Shaping a minibinder against a halobacterial sugar metabolism cluster protein

The binder covers a patch of strands and loops on its target, a sugar metabolism cluster protein from Halobacteria. The strands mix charged and polar side chains with nonpolar ones, while the loops present phenylalanine and tryptophan rings. The binder is a helical protein of 90 residues that meets this surface mainly through its second and third helices.

Target sequence: MAVTKTLPKGWQLRHKQQYRDSFIERDYTRIAYSDGDRTIYINDIQKPNSFEGWRFLVRVQGTDNRQLGITEDLSEAETIAREYMRE

Starting binder: MKKKMEKLIKKLKELADELKKNGLSHESTVMEAYILFFKNNENDPKALIGASKDLIVYLEHMVKKTKNKKQKKLAKEIIKIAEELIKMLQ

The two are predicted to dock like this:
């Protein structure tokens, strides 16, 4: 997992927290980055059986609203988020 | 087949909305991930069967644990639709 110290200009980490799924016995991580107008969420969507490589959902909300990607690894999800930030 | 899939997605959206209204934003996001998966894999029966089985397991946990009658009702409806979808795709 490679969260670098430096985010693209204007972006900051809002939170990175672990929570408990209400229905299954699993912890999940939620990460949020924001530039004040947009927030990128990385959600751990792991379930009892894994989707075929679908674990982390990357979305942006705010003045842009769309899905950026779905990945197996958190590092891939972070890469997608950072690439979006550099657009 | 297409109508069964549309019914499944509609009910998943209803459940996602209900979960979000009740402060369960993560669980709502999980439902949205299933919706995305079904839409992106509509022509892949093996993927649809796998996702449907996985969804049923998750929703069975919801049925057992939730104290919200609407969540329980929606989850049971979705399980039934997912089971029907699996039979159609086998």
């Amino acid at each position: 997992m490679a969260v670098t110290k430096t985010l693209p200009k204007g972006w900051q980490l809002r939170h990175k927290q672990q929570y408990r799924d209400s229905f299954i016995e699993r912890d999940y991580t939620r990460i949020a980055y924001s530039d004040g107008d947009r927030t990128i969420y990385i959600n751990d969507i792991q379930k009892p059986n894994s989707f075929e490589g679908w674990r982390f959902l990357v979305r942006v909300q705010g003045t842009d609203n769309r899905q950026l990607g779905i990945t197996e690894d958190l590092s891939e999800a972070e890469t997608i988020a950072r690439e979006y930030m550099r657009e | 087949m297409k109508k069964k899939m549309e019914k499944l997605i509609k009910k998943l959206k209803e459940l996602a909305d209900e979960l979000k209204k009740n402060g369960l934003s993560h669980e709502s996001t999980v439902m949205e991930a299933y919706i995305l998966f079904f839409k992106n894999n509509e022509n892949d029966p093996k993927a649809l069967i796998g996702a449907s089985k996985d969804l049923i397991v998750y929703l069975e946990h919801m049925v057992k644990k939730t104290k919200n009658k609407k969540q329980k009702k929606l989850a049971k409806e979705i399980i039934k639709i997912a089971e029907e979808l699996i039979k159609m795709l086998q």

All structures and effects on binding described here are computed predictions, not laboratory measurements. Each mutant is made from the best design so far and compared with it.

1. What happens when the starting binder takes Leu24Tyr, Asp44Asn and Ala47Lys? Result: the set is predicted to boost binding greatly and is carried forward. In a binder loop, Leu24 touches target Phe23, and the larger Tyr24 also reaches target Ser22. On helix 3, the binder's new Lys47 meets target Glu52, where alanine makes no lasting contact. Binder Asn44 stays off the interface, so the other changes are likelier contributors, though neither is tested alone.

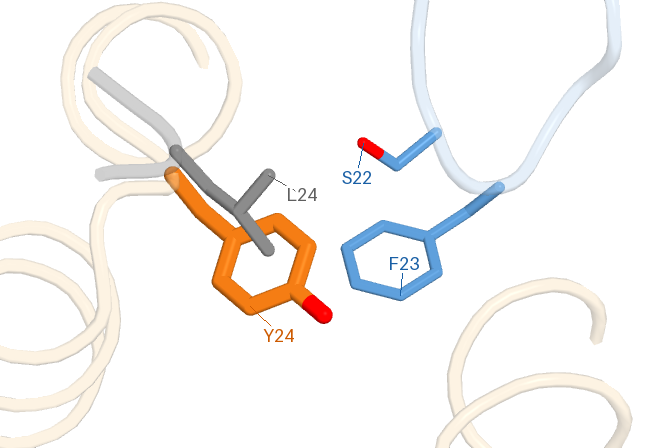
Binder change Leu24Tyr beside target Ser22 and Phe23, with the old side chain in gray, the new one in orange and target residues in blue. Throughout, dashed lines are the polar contacts of just the one model drawn; the text goes by what most predictions agree on, which may be fewer bonds.

2. Does reversing a charge on helix 4 with Lys73Glu matter? Result: predicted binding is essentially unchanged, and the change is not kept. Neither side chain stays in contact with the target, which probably explains why either charge is tolerated.

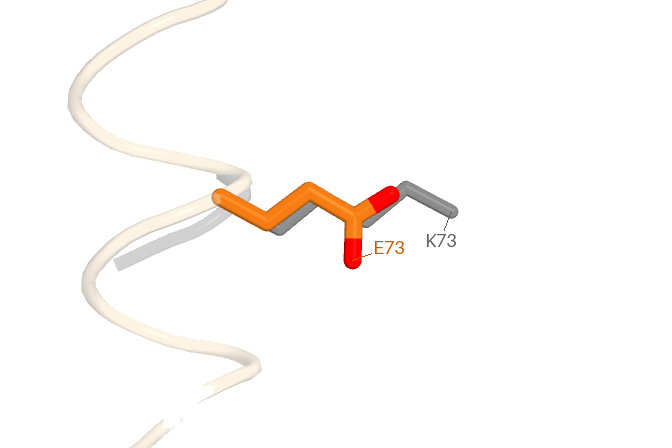
Binder change Lys73Glu, with no target residue near enough to draw.

3. How does the binder fare with Ala33Ile, Leu36Val and Lys65His? Result: this is a far poorer predicted binder. Beforehand, binder Ala33 sits against target Trp54 and Leu57, binder Leu36 against target Gln67, Gly69 and Ile70, and binder Lys65 against target Phe23. The mutant cannot be placed reliably on the target, so its contacts are unknown. Isoleucine may crowd a tight spot on helix 2 while valine shortens that helix's reach.

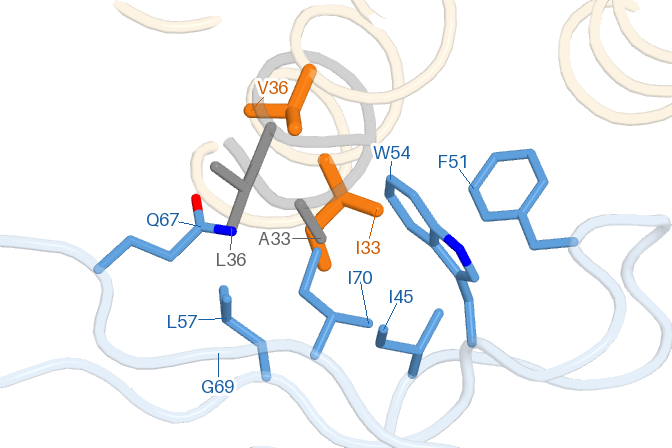
Binder changes Ala33Ile and Leu36Val amid target residues including Trp54, Leu57 and Ile70.

4. What do Phe37Met and Gly50Lys do together? Result: they are expected to hurt badly. On helix 2, Met37 touches target Phe51 and Ile70, whereas the phenylalanine rests on target Glu52 and Trp54. Binder Lys50 forms a salt bridge with that glutamate, but binder Lys47 loses touch with it. The new charge pair apparently cannot offset the lost aromatic packing or the added bulk at position 50.

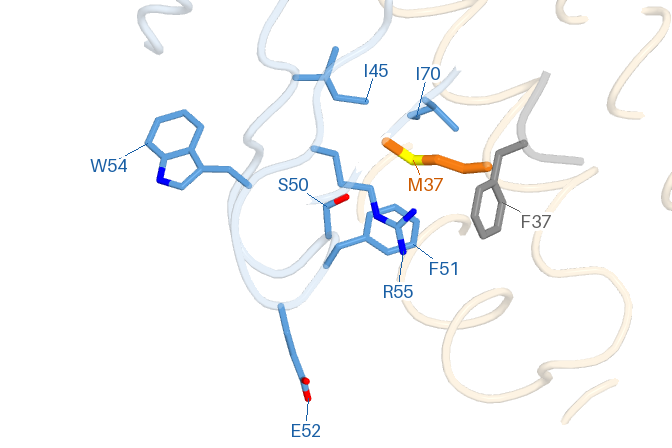
Binder change Phe37Met near target Phe51, Glu52, Trp54 and Ile70.

5. What about Tyr24Pro with His26Tyr? Result: the pair is predicted to diminish binding sharply. Proline gives up the binder loop's hold on target Ser22 and Phe23. On helix 2, Tyr26 still lies against target Asp21 and Tyr28 and adds Ile45, but lacks histidine's hydrogen bond to Asp21. Proline's rigid backbone may distort the loop, although the two effects cannot be separated.

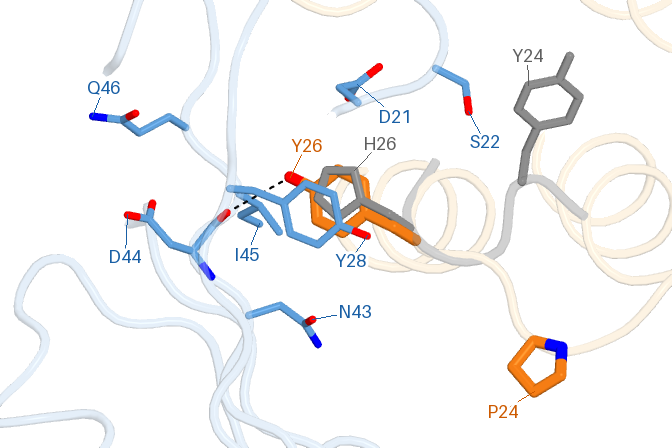
Binder changes His26Tyr and Tyr24Pro near target Asp21, Ser22, Tyr28 and Ile45.

6. What does Gly50Arg do on its own? Result: it is expected to hurt greatly. Like glycine, arginine at this helix 3 position only grazes target Phe51 and Glu52. Nearby, binder Lys53 leaves target Phe51, and binder Asp54 trades its salt bridge with target Lys47 for a hydrogen bond to the backbone of target Asn49. A long side chain here may disturb how the helix sits.

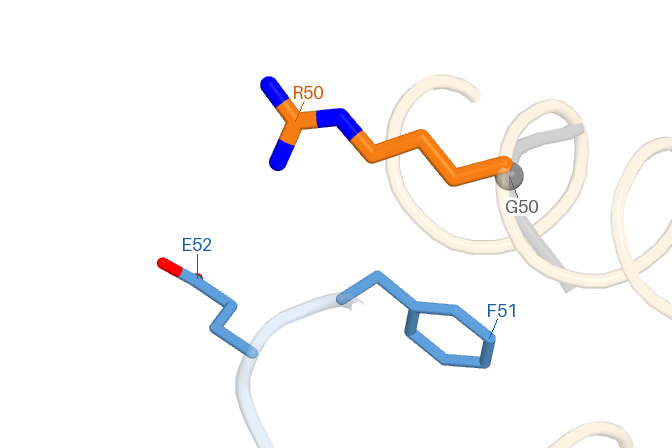
Binder change Gly50Arg beside target Phe51 and Glu52.

7. How do Glu27Lys and Gln71Arg affect the design? Result: they make a much poorer predicted binder. On helix 2, Lys27 replaces a close approach of like charges with a salt bridge to target Asp21, but loses the hydrogen bond to the backbone of target Ser22. Binder Tyr24 also comes off the target, and position 71 on helix 4 still only brushes target Phe23. Matching charges seems insufficient when the surrounding fit suffers.

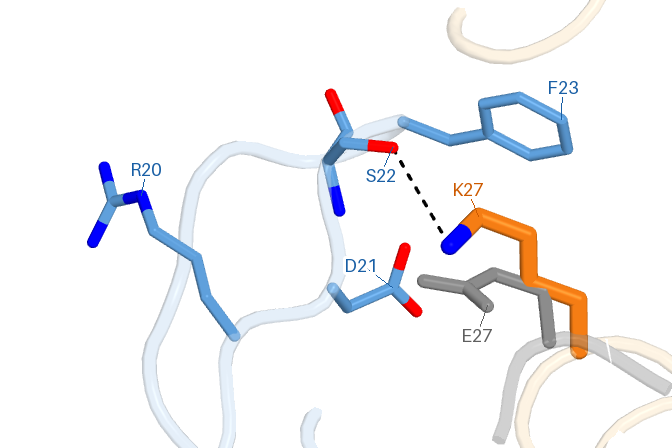
Binder change Glu27Lys with target Arg20, Asp21, Ser22 and Phe23.

8. What follows from Met1Gly and Ser25Glu? Result: the pair is expected to help, and both changes are kept. Neither the binder's first residue nor position 25 on helix 2 holds a lasting target contact before or after, so the contacts do not explain this gain.

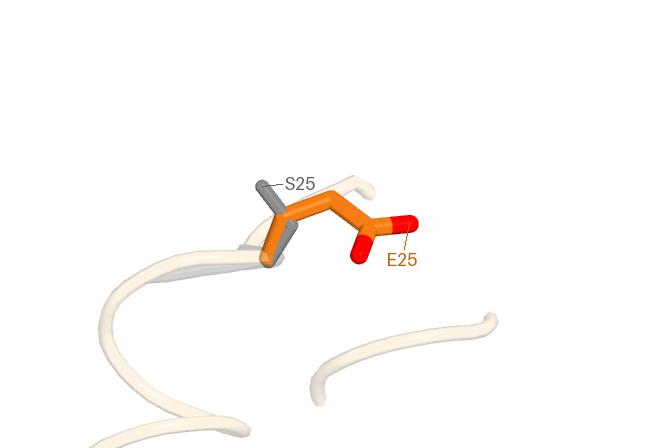
Binder change Ser25Glu, with no target residue close enough to show.

9. Does Ala51Thr on helix 3 make a difference? Result: it is predicted to boost binding and joins the best design so far. Alanine only skims target Glu52, whereas threonine settles against it and hydrogen bonds to target Trp54. Binder Phe37 also gains contact with target Ile70. A compact side chain with a hydroxyl seems well suited to this spot, adding a polar bond with little bulk.

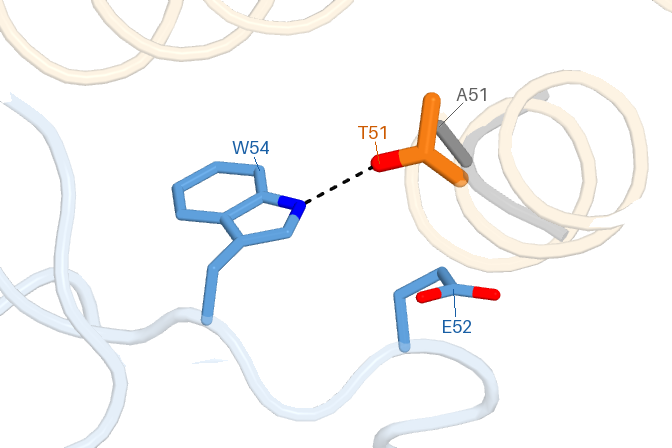
Binder change Ala51Thr beside target Glu52 and Trp54.

10. What if one ring replaces another, in His26Phe? Result: predicted binding stays about level, and histidine remains. Phenylalanine loses the hydrogen bond to target Asp21, keeps contact with target Tyr28 and reaches target Tyr19 and Arg30. The new packing may compensate, which suggests that this hydrogen bond is replaceable.

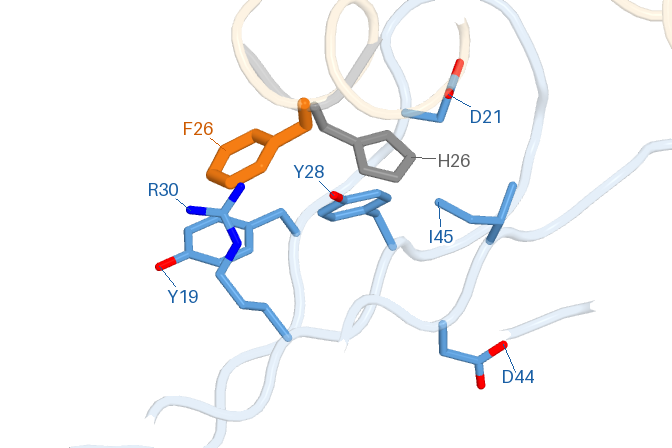
Binder change His26Phe near target Tyr19, Asp21, Tyr28 and Arg30.

11. Where do Phe37Met, Gly50Glu and His61Lys lead? Result: they are predicted to diminish binding strongly. Binder Met37 keeps target Ile70 and meets Arg55, but leaves Glu52 and Trp54. On helix 3, Glu50 hardly reaches target Lys47, and Lys61 retains target Ile24 while losing Pro48. Both the loss of ring packing and the replacement of glycine could contribute.

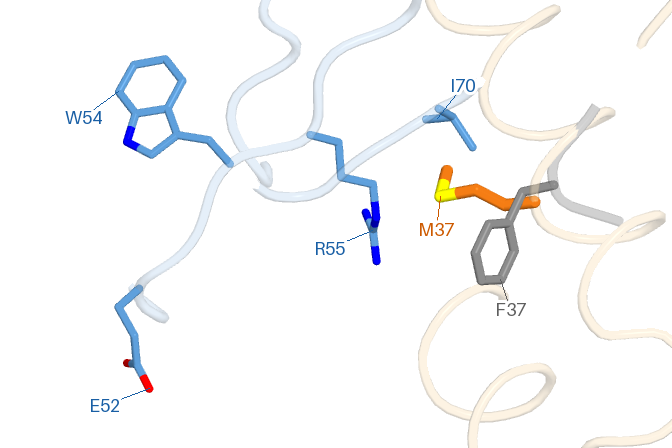
Binder change Phe37Met with target Glu52, Trp54, Arg55 and Ile70.

12. How does helix 3 respond to Tyr58Glu? Result: this single change gives a far poorer predicted binder. Tyrosine lies across target Asp21, Ile24 and Pro48 and hydrogen bonds to the aspartate. Glutamate keeps only Ile24 of these, although it gains a salt bridge with target Lys47. The site appears to prefer a broad ring with a hydrogen bond donor over another negative charge near Asp21.

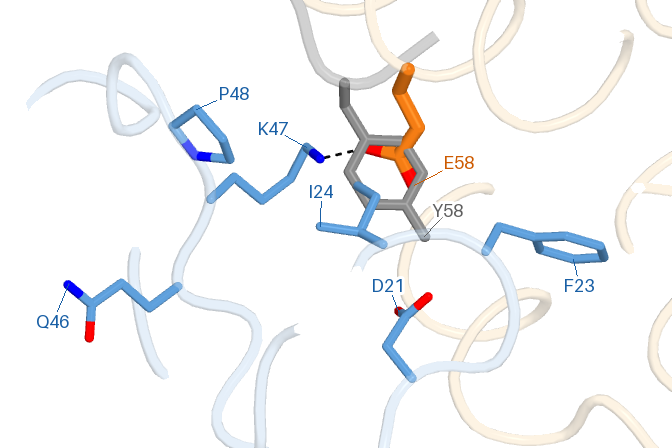
Binder change Tyr58Glu near target Asp21, Ile24, Lys47 and Pro48.

13. What is the effect of Glu27Asp with Lys53His? Result: the pair is expected to hurt. Binder Asp27 remains close to the like charge of target Asp21 and loses glutamate's hydrogen bonds to target Ser22. On helix 3, His53 touches target Phe51 just as lysine does, so aspartate's shorter reach is the likelier cause.

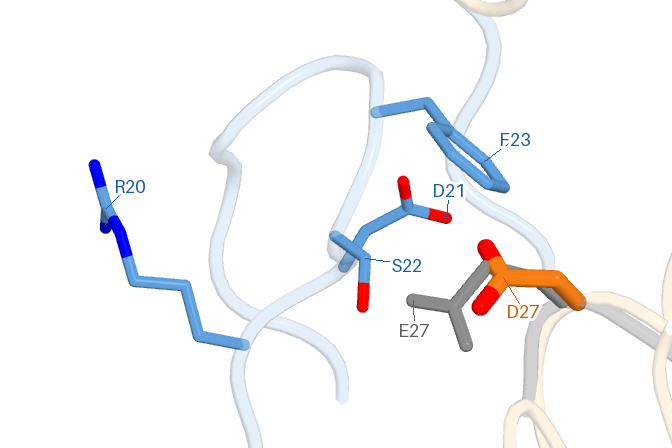
Binder change Glu27Asp alongside target Arg20, Asp21, Ser22 and Phe23.

14. What comes of Leu36Ala and Lys47Gly? Result: they are predicted to diminish binding by a wide margin. Binder Leu36 rests on target Gln67 and Ile70, while alanine merely brushes target Trp54 and Ile70. Binder Gly47 loses the contact with target Glu52, and binder Ala33 slips off target Trp54 and Leu57. Trimming both side chains probably loosens the fit of both helices.

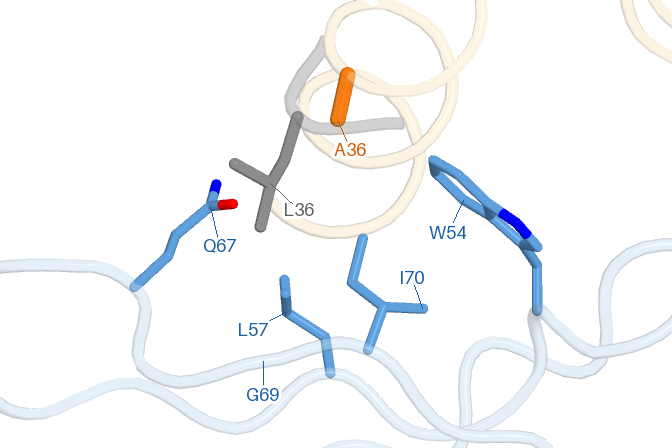
Binder change Leu36Ala near target Trp54, Gln67, Gly69 and Ile70.

15. How does a mutant with Leu36Gln, Lys53Ile and Tyr58Leu compare? Result: it is a much poorer predicted binder. The binder's polar Gln36 keeps target Gln67 but loses the nonpolar Ile70, while binder Ile53 still meets target Phe51. Binder Leu58 holds only target Pro48 and has no hydroxyl to offer Asp21. This fits a need for tyrosine at 58, though the other changes may share the blame.

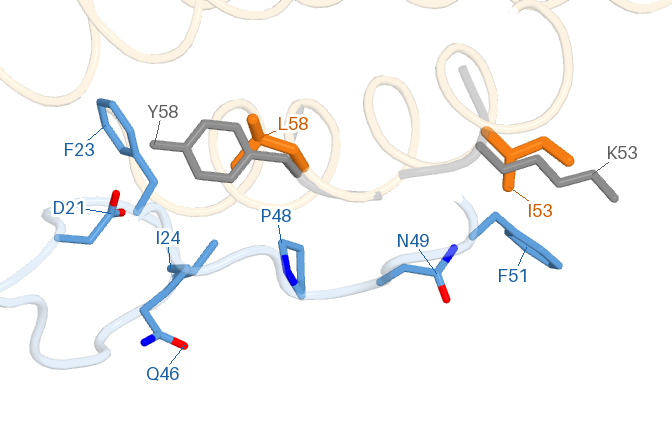
Binder changes Tyr58Leu and Lys53Ile near target Asp21, Ile24, Pro48 and Phe51.

16. Does Lys46Arg on helix 3 shift the balance? Result: it is expected neither to help nor to hurt appreciably, and lysine stays. Arginine turns a glancing contact with target Glu52 into a salt bridge. Such a pair may add little if water competes for both charges.

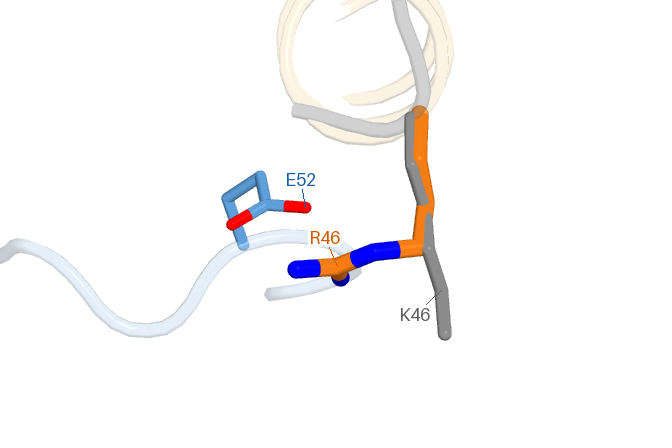
Binder change Lys46Arg beside target Glu52.

17. What happens with Glu27His, Ala33Val and Phe37Ala, all on helix 2? Result: the set is expected to hurt severely. Binder His27 hydrogen bonds to target Asp21 instead of Ser22. Binder Val33 keeps target Ile45 and Leu57 but loses Trp54, and binder Ala37 keeps Trp54 but loses target Glu52 and Ile70. Thinner packing and the missing bonds to Ser22 are both plausible causes.

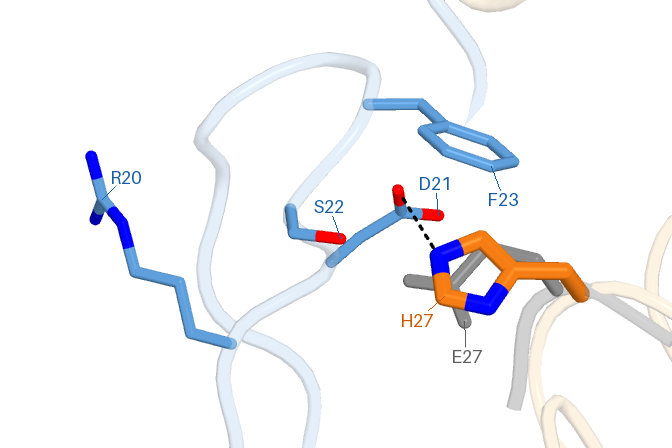
Binder change Glu27His with target Arg20, Asp21, Ser22 and Phe23.

18. What do Glu27Tyr and Thr66Asn bring? Result: the mutant is a better predicted binder and is kept. Binder Tyr27 preserves the hydrogen bonds to the side chain and backbone of target Ser22, and lies against target Asp21 and Phe23 without a repelling charge. In a binder loop, Asn66 closes in on Phe23, while binder Leu19 and Tyr24 lose their target contacts. Relief of the repulsion may explain the gain, but neither change is tested alone.

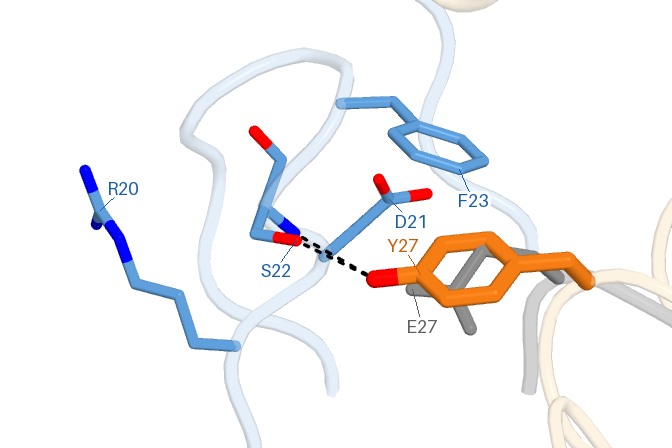
Binder change Glu27Tyr beside target Arg20, Asp21, Ser22 and Phe23.

The best design overall carries Met1Gly, Leu24Tyr, Ser25Glu, Glu27Tyr, Asp44Asn, Ala47Lys, Ala51Thr and Thr66Asn. It is a far better predicted binder than the start, and its interface is modelled with confidence. In this complex, binder Glu25 forms a salt bridge with target Arg59, a contact not seen when that change first appears.

Final binder: GKKKMEKLIKKLKELADELKKNGYEHYSTVMEAYILFFKNNENNPKKLIGTSKDLIVYLEHMVKKNKNKKQKKLAKEIIKIAEELIKMLQ

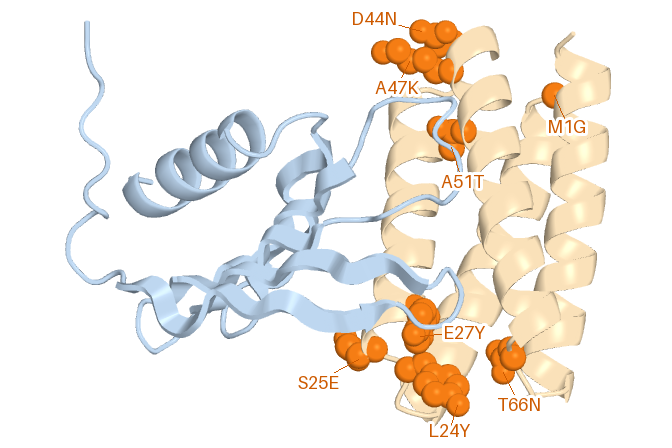
The whole final complex, with the target in pale blue, the binder in pale orange and side chains that differ from the start as orange spheres.

Around target Asp21, Ser22, Phe23 and Ile24, the predictions favor binder rings that also make hydrogen bonds. Binder Tyr58 has the clearest support. At binder position 27, tyrosine and glutamate both reach the backbone of target Ser22, whereas lysine, aspartate and histidine miss it and appear only in poorer predicted binders, always alongside other changes. Binder position 26 accepts histidine or phenylalanine.

Against target Trp54, Leu57 and Ile70, the favored helix 2 has a small Ala33, a nonpolar Leu36 and an aromatic Phe37, although this evidence comes from combined changes. Facing target Phe51, Glu52 and Trp54, the favored helix 3 has Lys47, a tiny Gly50 and a hydrogen bonding Thr51. The predictions argue against long charged side chains at binder position 50, against removing the rings at 37 and 58, and against giving up close packing to gain a salt bridge.